# Notebook: nanobody variants against an HTH HARE-type domain protein

The target is the HTH HARE-type domain-containing protein from *Hungatella hathewayi*.

Target sequence: MGYSFLDLAKEVLEYESIPLSVEEIWEAAGRNGLLEKLSSSGTPPFRTLSARIYVDLKNNQDTIFEQVSKRPAKFFLKGQTAGL

Starting nanobody, numbered sequentially along the chain: QVQLVESGGGVVQTGDSLMLSCTVSGHSIEGHSMGWFRQTPRKQREFVAAITGILDRPIYGNSVKGRFTVSRDNAKNMVYLRMNSLKPEDTAVYFCAVARPGGLPITSPERYAYWGQGTQVTVSS

Predicted structure:
């Protein structure tokens, strides 16, 4: 498979280097031209990114992501939130 | 040959304000997180503030939160640090830096690829 929603989230988090909500990840991806790297079947909905992150956290033993807060829900790269 | 040049340092009194500027040449700062760090002779480089490259989110060290403001001007390729309510413990050499993308936090000096030579800020009591 090509460029995934999780690849997009990883790239955004690597550039911004702070925990972000899914809405912020989506916004940054739009500003940085990353949305067009996804599927050519049309504009994917924001809720697909959210669903893919949560499914990865739940089901992927090797996830690179972690949820660092709940209200608001924010995500970062696993093991990198110390001192933020 | 990327160069960062800080300016605006000097000697001020407790309670004063000061504005530092960082001019970057040889590299566009647009899309890159920018950081400010400071160092005294006997301490490791301390994180002061940063501004993220895509969303322009400011992040502050605990010791400066509420007193300092970071901002950027991508068109001028400049980053600023406005320092209000200065204290003697703010005395240090202040450095600006351009981040590389990666997994390290924005507060980590290892995240930053290019550094300025620094400008001295001295706050008298």
């Amino acid at each position: 498979m090509g460029y995934s929603f999780l690849d997009l989230a990883k790239e955004v988090l690597e550039y911004e280097s702070i925990p972000l909500s899914v809405e912020e990840i989506w916004e940054a991806a739009g500003r940085n031209g990353l949305l067009e790297k996804l599927s050519s079947s049309g504009t994917p909905p924001f809720r697909t990114l959210s669903a893919r992150i949560y499914v990865d956290l739940k089901n992927n033993q090797d996830t690179i992501f972690e949820q660092v807060s709940k209200r608001p829900a924010k995500f970062f790269l696993k093991g990198q939130t110390a001192g933020l | 040959q990327v160069q960062l040049v800080e300016s605006g340092g000097g000697v001020v009194q407790t309670g004063d304000s000061l504005m530092l500027s960082c001019t970057v040449s040889g590299h566009s700062i647009e899309g890159h997180s920018m950081g400010w760090f400071r160092q005294t002779p006997r301490k490791q480089r301390e994180f002061v503030a940063a501004i993220t490259g895509i969303l322009d989110r400011p992040i502050y060290g605990n010791s400066v939160k509420g007193r300092f403001t970071v901002s950027r001007d991508n068109a001028k390729n400049m980053v600023y640090l406005r320092m209000n309510s200065l204290k003697p413990e703010d005395t240090a050499v202040y450095f600006c830096a351009v981040a590389r993308p990666g997994g390290l936090p924005i507060t980590s000096p290892e995240r930053y690829a290019y550094w300025g030579q620094g400008t001295q800020v001295t706050v008298s009591s």

Every structure and every effect below is computed from predicted models of the binding interface; nothing here has been measured.

## 1. G103K

G103 sits in CDR3, where it has only loose contact with the target's L77 and Q80. The change swaps a residue with no side chain for a long, positively charged one.

For the binder carrying G103K, the predicted association with the target is on par with the parent sequence, which stays in place. K103 now lies against L77 and Q80 and hydrogen-bonds to the backbone of target K78. Elsewhere, I106 loses its backbone pairing with S17 and its contact with I18, so gains and losses may offset each other.

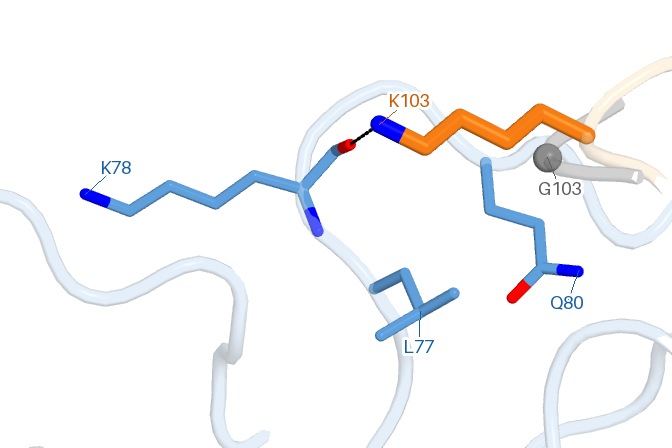
Close-up of G103K with target residues L77, K78 and Q80; the old side chain is gray, the new one orange and the target blue. Dashes in these pictures mark polar contacts in a single prediction; the discussion ignores those that don't recur across predictions.

## 2. P101T

P101, also in CDR3, rests against the target's Y15. Threonine is of similar size but carries a hydroxyl group.

In the presence of P101T, predicted binding to the target appears diminished, and the parent sequence is kept. T101 still touches Y15, and binder I54 in CDR2 newly reaches Y15 as well. The listed contacts do not explain the weaker result.

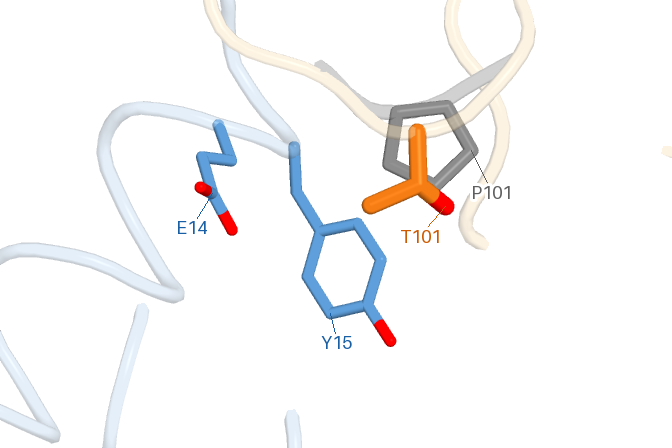
Close-up of P101T with target residues E14 and Y15.

## 3. P101G + L104F

Two CDR3 positions change together. P101 touches target Y15; L104 sits loosely near S17 and Q80. One side chain is removed and the other becomes a bulky aromatic.

Change: P101G + L104F. Effect on the binder's predicted hold on the target: much looser. The parent sequence stays. Neither new residue is placed reliably, so no contacts can be read. Losing the proline's surface against Y15 may contribute, but the pair cannot be separated.

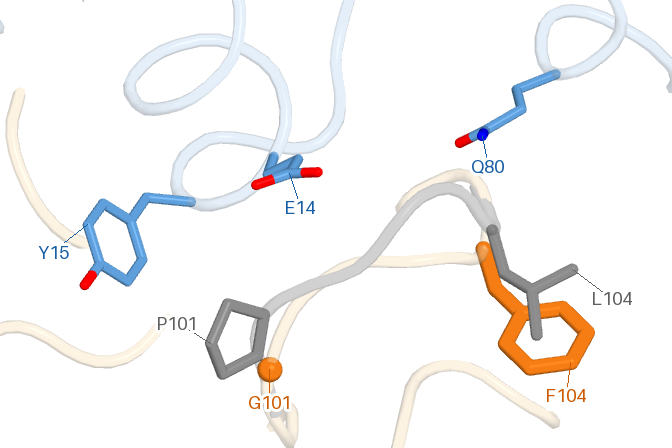
Close-up of P101G and L104F with target residues E14, Y15 and Q80.

## 4. G53Y

G53 is in CDR2, and its backbone hydrogen-bonds to target E16. The change puts a large aromatic ring where there was no side chain.

For the binder carrying G53Y, the predicted association with the target is strongly disfavored relative to the parent sequence, which remains. The model offers no dependable position for Y53. A likely reason is size: a bulky ring may not fit where the loop's backbone comes this close to E16.

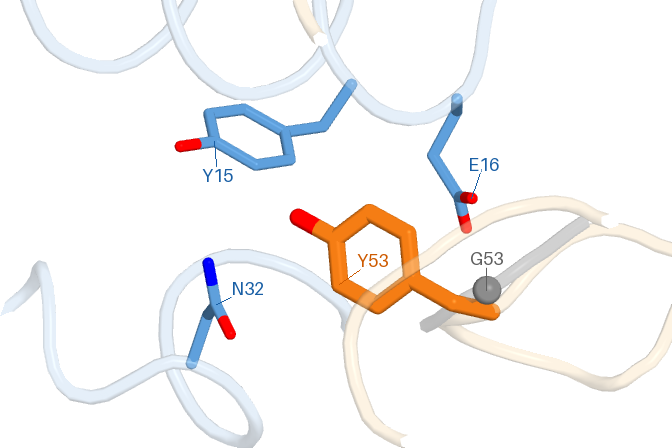
Close-up of G53Y, laid onto the earlier design's pose, with target residues Y15, E16 and N32.

## 5. P105S

P105 lies in CDR3 against target L84, near the end of the chain. Serine is smaller and polar.

In the presence of P105S, predicted binding to the target appears enhanced, and this variant becomes the parent sequence. S105 keeps the contact with L84 and gains no other listed partner, so the contacts alone do not account for the improvement.

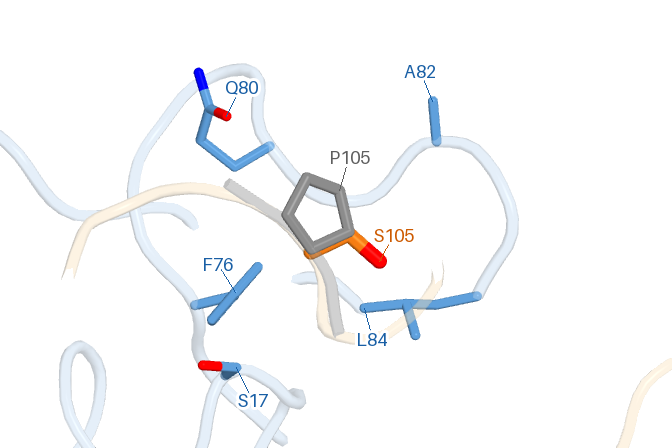
Close-up of P105S with target residues S17, F76, Q80, A82 and L84.

## 6. T52V + R57Y

Both positions are in CDR2. T52 hydrogen-bonds to target E16 and touches I18. R57 forms a salt bridge with E24 and lies against I18, though target K74 brings a like charge nearby.

Change: T52V + R57Y. Effect on the binder's predicted hold on the target: much looser. The parent sequence stays. No reliable placement emerges for either residue. Together the changes remove a hydroxyl and a positive charge that faced acidic residues, a plausible cause, though neither is tested alone.

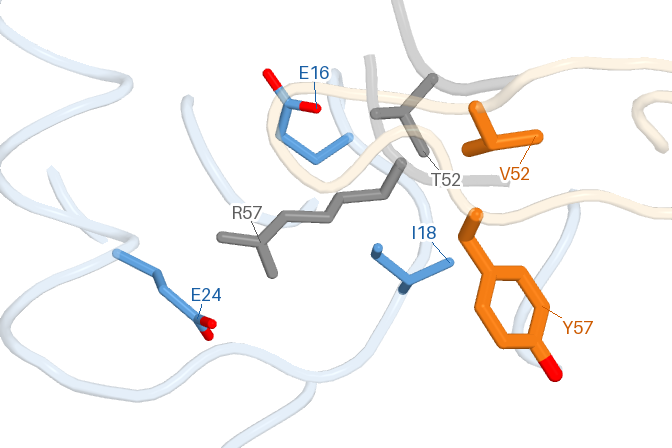
Close-up of T52V and R57Y with target residues E16, I18 and E24.

## 7. I54H + R57H

I54, in CDR2, nestles among the target's Y15, E16, A28, R31 and N32, while its backbone bonds to E16 and R31. R57 again holds E24. Both become histidine.

For the binder carrying I54H + R57H, the predicted association with the target is strongly disfavored relative to the parent sequence, which is retained. The new side chains cannot be located with confidence. Histidine is more polar than isoleucine and less firmly charged than arginine, so either swap could hurt; their shares are unknown.

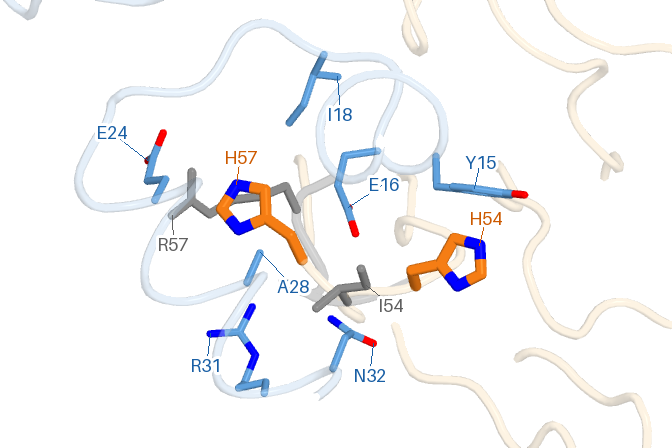
Close-up of I54H and R57H with target residues Y15, E16, I18, E24, A28, R31 and N32.

## 8. L55I

L55 in CDR2 has the broadest set of neighbors: target E16, L20, E24, E27, A28 and R31, plus a backbone hydrogen bond to E16. Isoleucine is equally greasy and the same size, but branches differently.

In the presence of L55I, predicted binding to the target appears much diminished, and the parent sequence stays. I55 has no trustworthy position in the model. With size and greasiness conserved, side-chain shape is the likeliest issue.

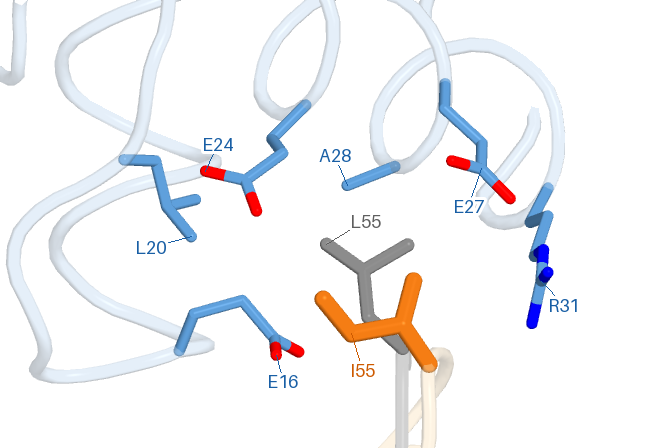
Close-up of L55I, laid onto the earlier design's pose, with target residues E16, L20, E24, E27, A28 and R31.

## 9. I54L + L55A

The same two CDR2 neighbors change at once. I54 fills the space by Y15, A28, R31 and N32 of the target; L55 spans E16 to R31. The first keeps its bulk, the second loses most of it.

Change: I54L + L55A. Effect on the binder's predicted hold on the target: much looser. The parent sequence stays. Neither residue is confidently placed. Lost greasy surface at 55 may matter, but the changes are not separated.

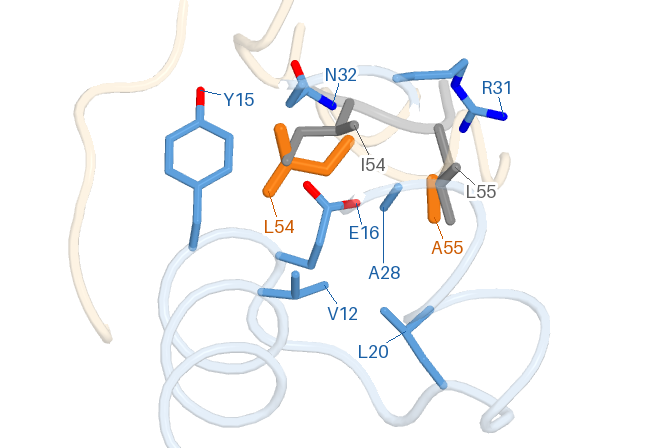
Close-up of I54L and L55A with target residues V12, Y15, E16, L20, A28, R31 and N32.

## 10. P101N + S105L

In CDR3, P101 touches target Y15 and S105 touches L84. The variant makes the first polar and the second large and greasy.

For the binder carrying P101N + S105L, the predicted association with the target is strongly disfavored relative to the parent sequence, which stays. N101 still meets Y15, while L105 moves to F76. R111 gains a bond to the backbone of Y15, but S33 loses its own there, and G102 loses its backbone pairing with E14. Those losses may outweigh the gain; which change causes them is unclear.

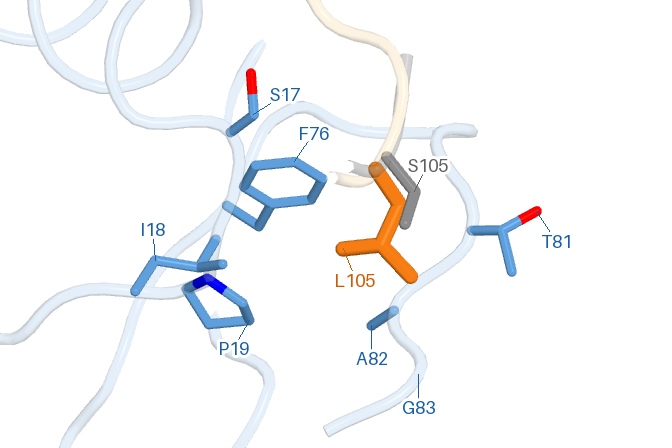
Close-up of S105L with target residues S17, I18, P19, F76, T81, A82 and G83.

## 11. L55R

L55 is changed again, from its place among target E16, L20, E24, E27, A28 and R31. Arginine could in principle answer the three glutamates, but it would also sit near R31.

In the presence of L55R, predicted binding to the target appears much diminished, and the parent sequence stays. R55 has no settled position. Its charge and length probably suit this greasy contact poorly.

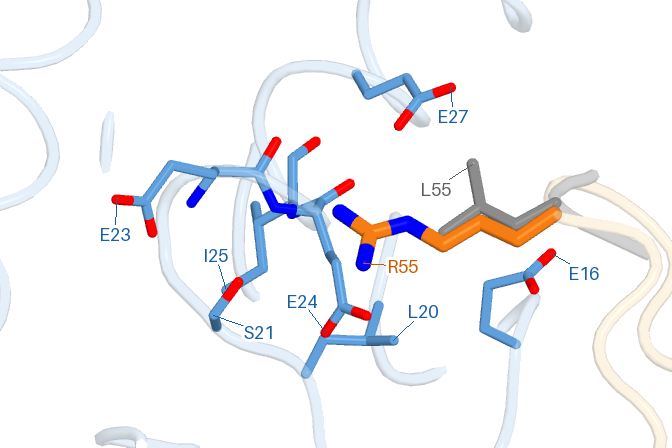
Close-up of L55R, laid onto the earlier design's pose, with target residues E16, L20, S21, E23, E24, I25 and E27.

## 12. I106T

I106 in CDR3 pairs backbone to backbone with target S17, and its side chain covers S17 and I18. Threonine is smaller and more polar.

Change: I106T. Effect on the binder's predicted hold on the target: much looser. The parent sequence stays. T106 is not placed with confidence. The likely cost is greasy surface against I18.

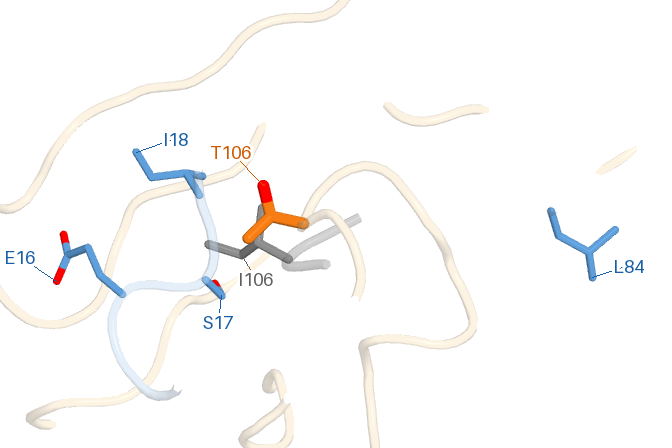
Close-up of I106T with target residues E16, S17, I18 and L84.

## 13. I59M

I59, at the far end of CDR2, touches target I18. Methionine is also greasy, but longer and more flexible.

For the binder carrying I59M, the predicted association with the target is on par with the parent sequence, which is kept. M59 still covers I18, fitting the idea that greasiness is what counts here. R57 adds a salt bridge with E27 and is no longer close to K74, without a visible benefit overall.

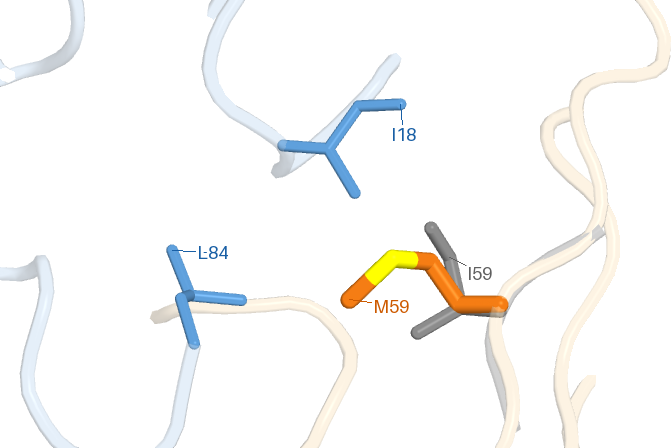
Close-up of I59M with target residues I18 and L84.

## 14. T107V

T107, in CDR3, hovers near target A82, G83 and L84. Valine has a similar size but swaps the hydroxyl for a methyl.

In the presence of T107V, predicted binding to the target appears enhanced, and this variant becomes the parent sequence. V107 settles against G83 and L84, S105 now also touches F76, and R57 is no longer close to K74. A greasier side chain probably suits L84 better.

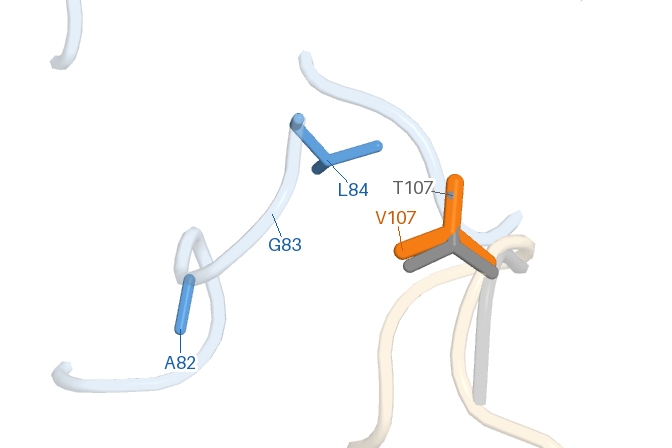
Close-up of T107V with target residues A82, G83 and L84.

## 15. L55Y

L55 still lies among target E16, L20, E24, E27, A28 and R31. Tyrosine brings an aromatic ring and a hydroxyl.

Change: L55Y. Effect on the binder's predicted hold on the target: much looser. The parent sequence stays. Y55 finds no dependable pose, perhaps because the ring is too bulky for leucine's place.

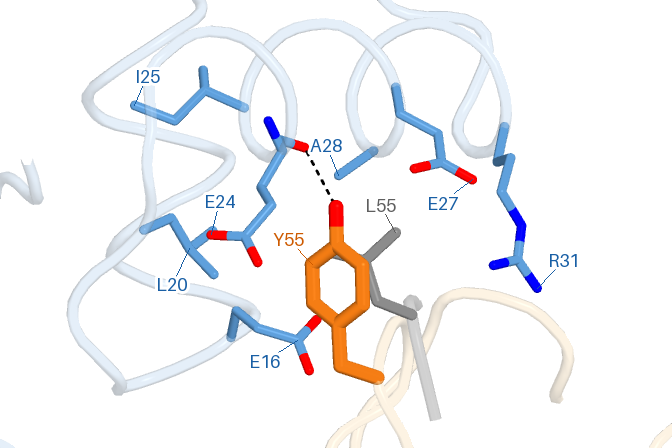
Close-up of L55Y with target residues E16, L20, E24, I25, E27, A28 and R31.

## 16. G103K

This change returns on a new parent sequence, in which G103 has loose contact with target F76, L77 and Q80.

For the binder carrying G103K, the predicted association with the target is disfavored relative to the parent sequence, which stays. K103 does lie against L77 and Q80. However, G53 loses its backbone bond to E16, I54 its contact with Y15, and L55 its contact with E24, while R57 is again near K74. Weaker CDR2 contacts may explain the result.

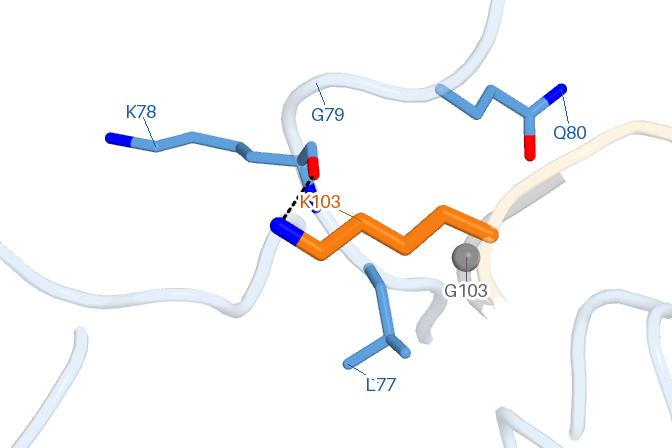
Close-up of G103K with target residues L77, K78, G79 and Q80.

## 17. R57M + G103K

R57 now bridges both target E24 and E27 and touches I18; G103 is as before. Methionine removes the positive charge from CDR2 while lysine adds one to CDR3.

In the presence of R57M + G103K, predicted binding to the target appears diminished, and the parent sequence stays. M57 keeps I18 but cannot form salt bridges, and K103 touches only Q80. I54 loses Y15, and S105 loses F76 and L84. The lost charge pairing may contribute, but G103K alone was also unfavorable on this parent.

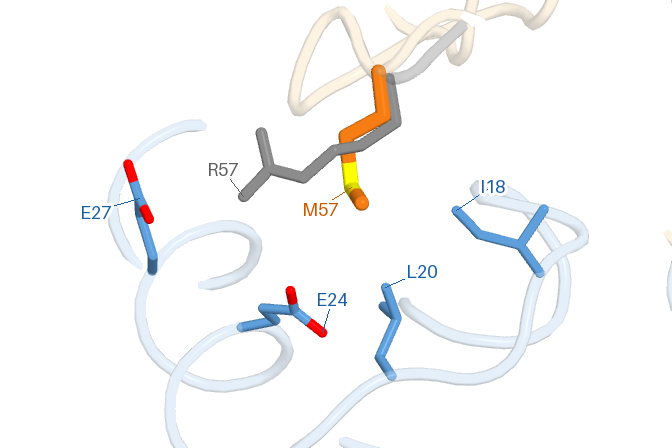
Close-up of R57M with target residues I18, L20, E24 and E27.

## 18. G103K + L104G

Lysine at 103 is now paired with a change next door. L104 sits loosely near target S17, F76 and Q80, and glycine removes its side chain.

Change: G103K + L104G. Effect on the binder's predicted hold on the target: tighter. This variant becomes the parent sequence. K103 only grazes Q80, while the backbone of G104 hydrogen-bonds to Q80. Since G103K alone did worse on this same parent, L104G appears to matter, perhaps by relieving bulk; it is not tested by itself.

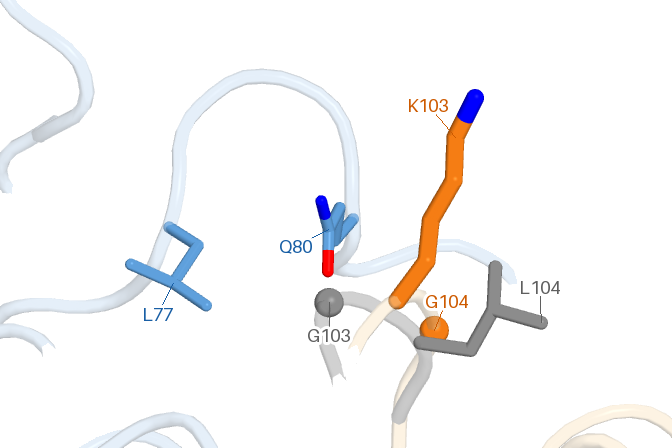
Close-up of G103K and L104G with target residues L77 and Q80.

## 19. S33A + R111S

S33, in CDR1, hydrogen-bonds to the backbone of target Y15. R111, late in CDR3, bonds to the backbone of E14 and to S17. Both side chains are shortened.

For the binder carrying S33A + R111S, the predicted association with the target is favored over the parent sequence, and the variant is carried forward. A33 stays loosely near Y15, and S111 has no steady target contact. The G102 backbone gains a bond to Q80 as G104 loses its own. The contacts do not explain why giving up these side-chain bonds helps, nor which change matters.

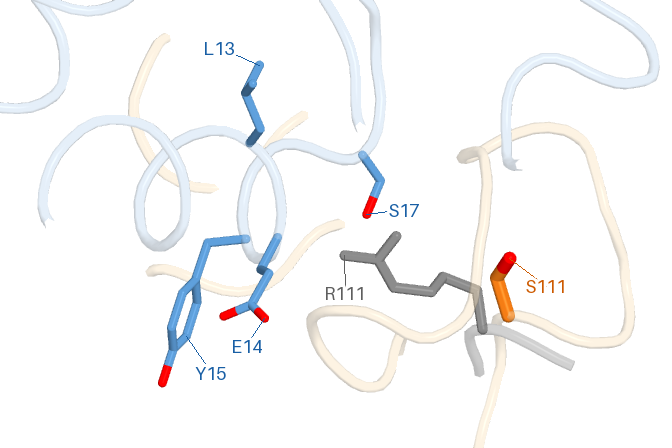
Close-up of R111S with target residues L13, E14, Y15 and S17.

## The final sequence

The last variant is the overall best, predicted to bind far better than the starting nanobody. It carries S33A, G103K, L104G, P105S, T107V and R111S.

Final sequence: QVQLVESGGGVVQTGDSLMLSCTVSGHSIEGHAMGWFRQTPRKQREFVAAITGILDRPIYGNSVKGRFTVSRDNAKNMVYLRMNSLKPEDTAVYFCAVARPGKGSIVSPESYAYWGQGTQVTVSS

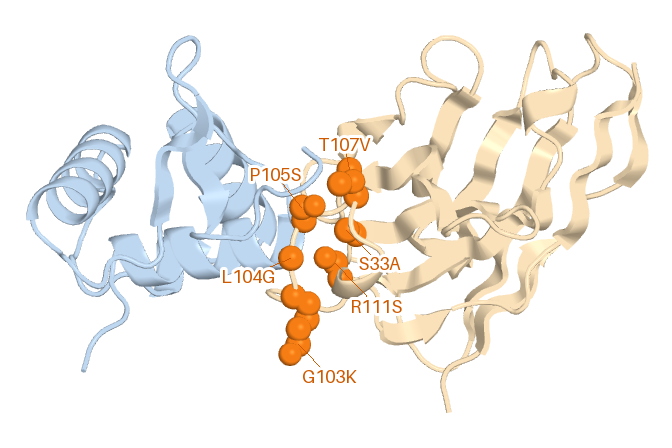
The whole final complex, with the target pale blue, the binder pale orange and the side chains that differ from the start as orange spheres.

## What this target wants from a binder

The predictions favor leaving the center of CDR2 alone. L55 is the clearest case: isoleucine, arginine and tyrosine each fail badly there, so the site seems to want leucine itself, not just any greasy or charged residue. G53 should stay small, as its backbone meets E16. I54 and T52 changed only alongside other residues, but keeping them is the cautious choice. So is keeping R57, whose positive charge answers E24. At 59, a greasy side chain against I18 is enough, whether isoleucine or methionine.

In CDR3, I106 should remain greasy against S17 and I18, and P101 is best kept beside Y15. Valine at 107 suits G83 and L84. Serine at 105 is favored over proline, while leucine there is in doubt, having been tried only with P101N. Lysine at 103 depends on its surroundings and was favorable only with glycine at 104.

Finally, more hydrogen bonds do not guarantee a better prediction: S33A + R111S gives up several and still improves the design.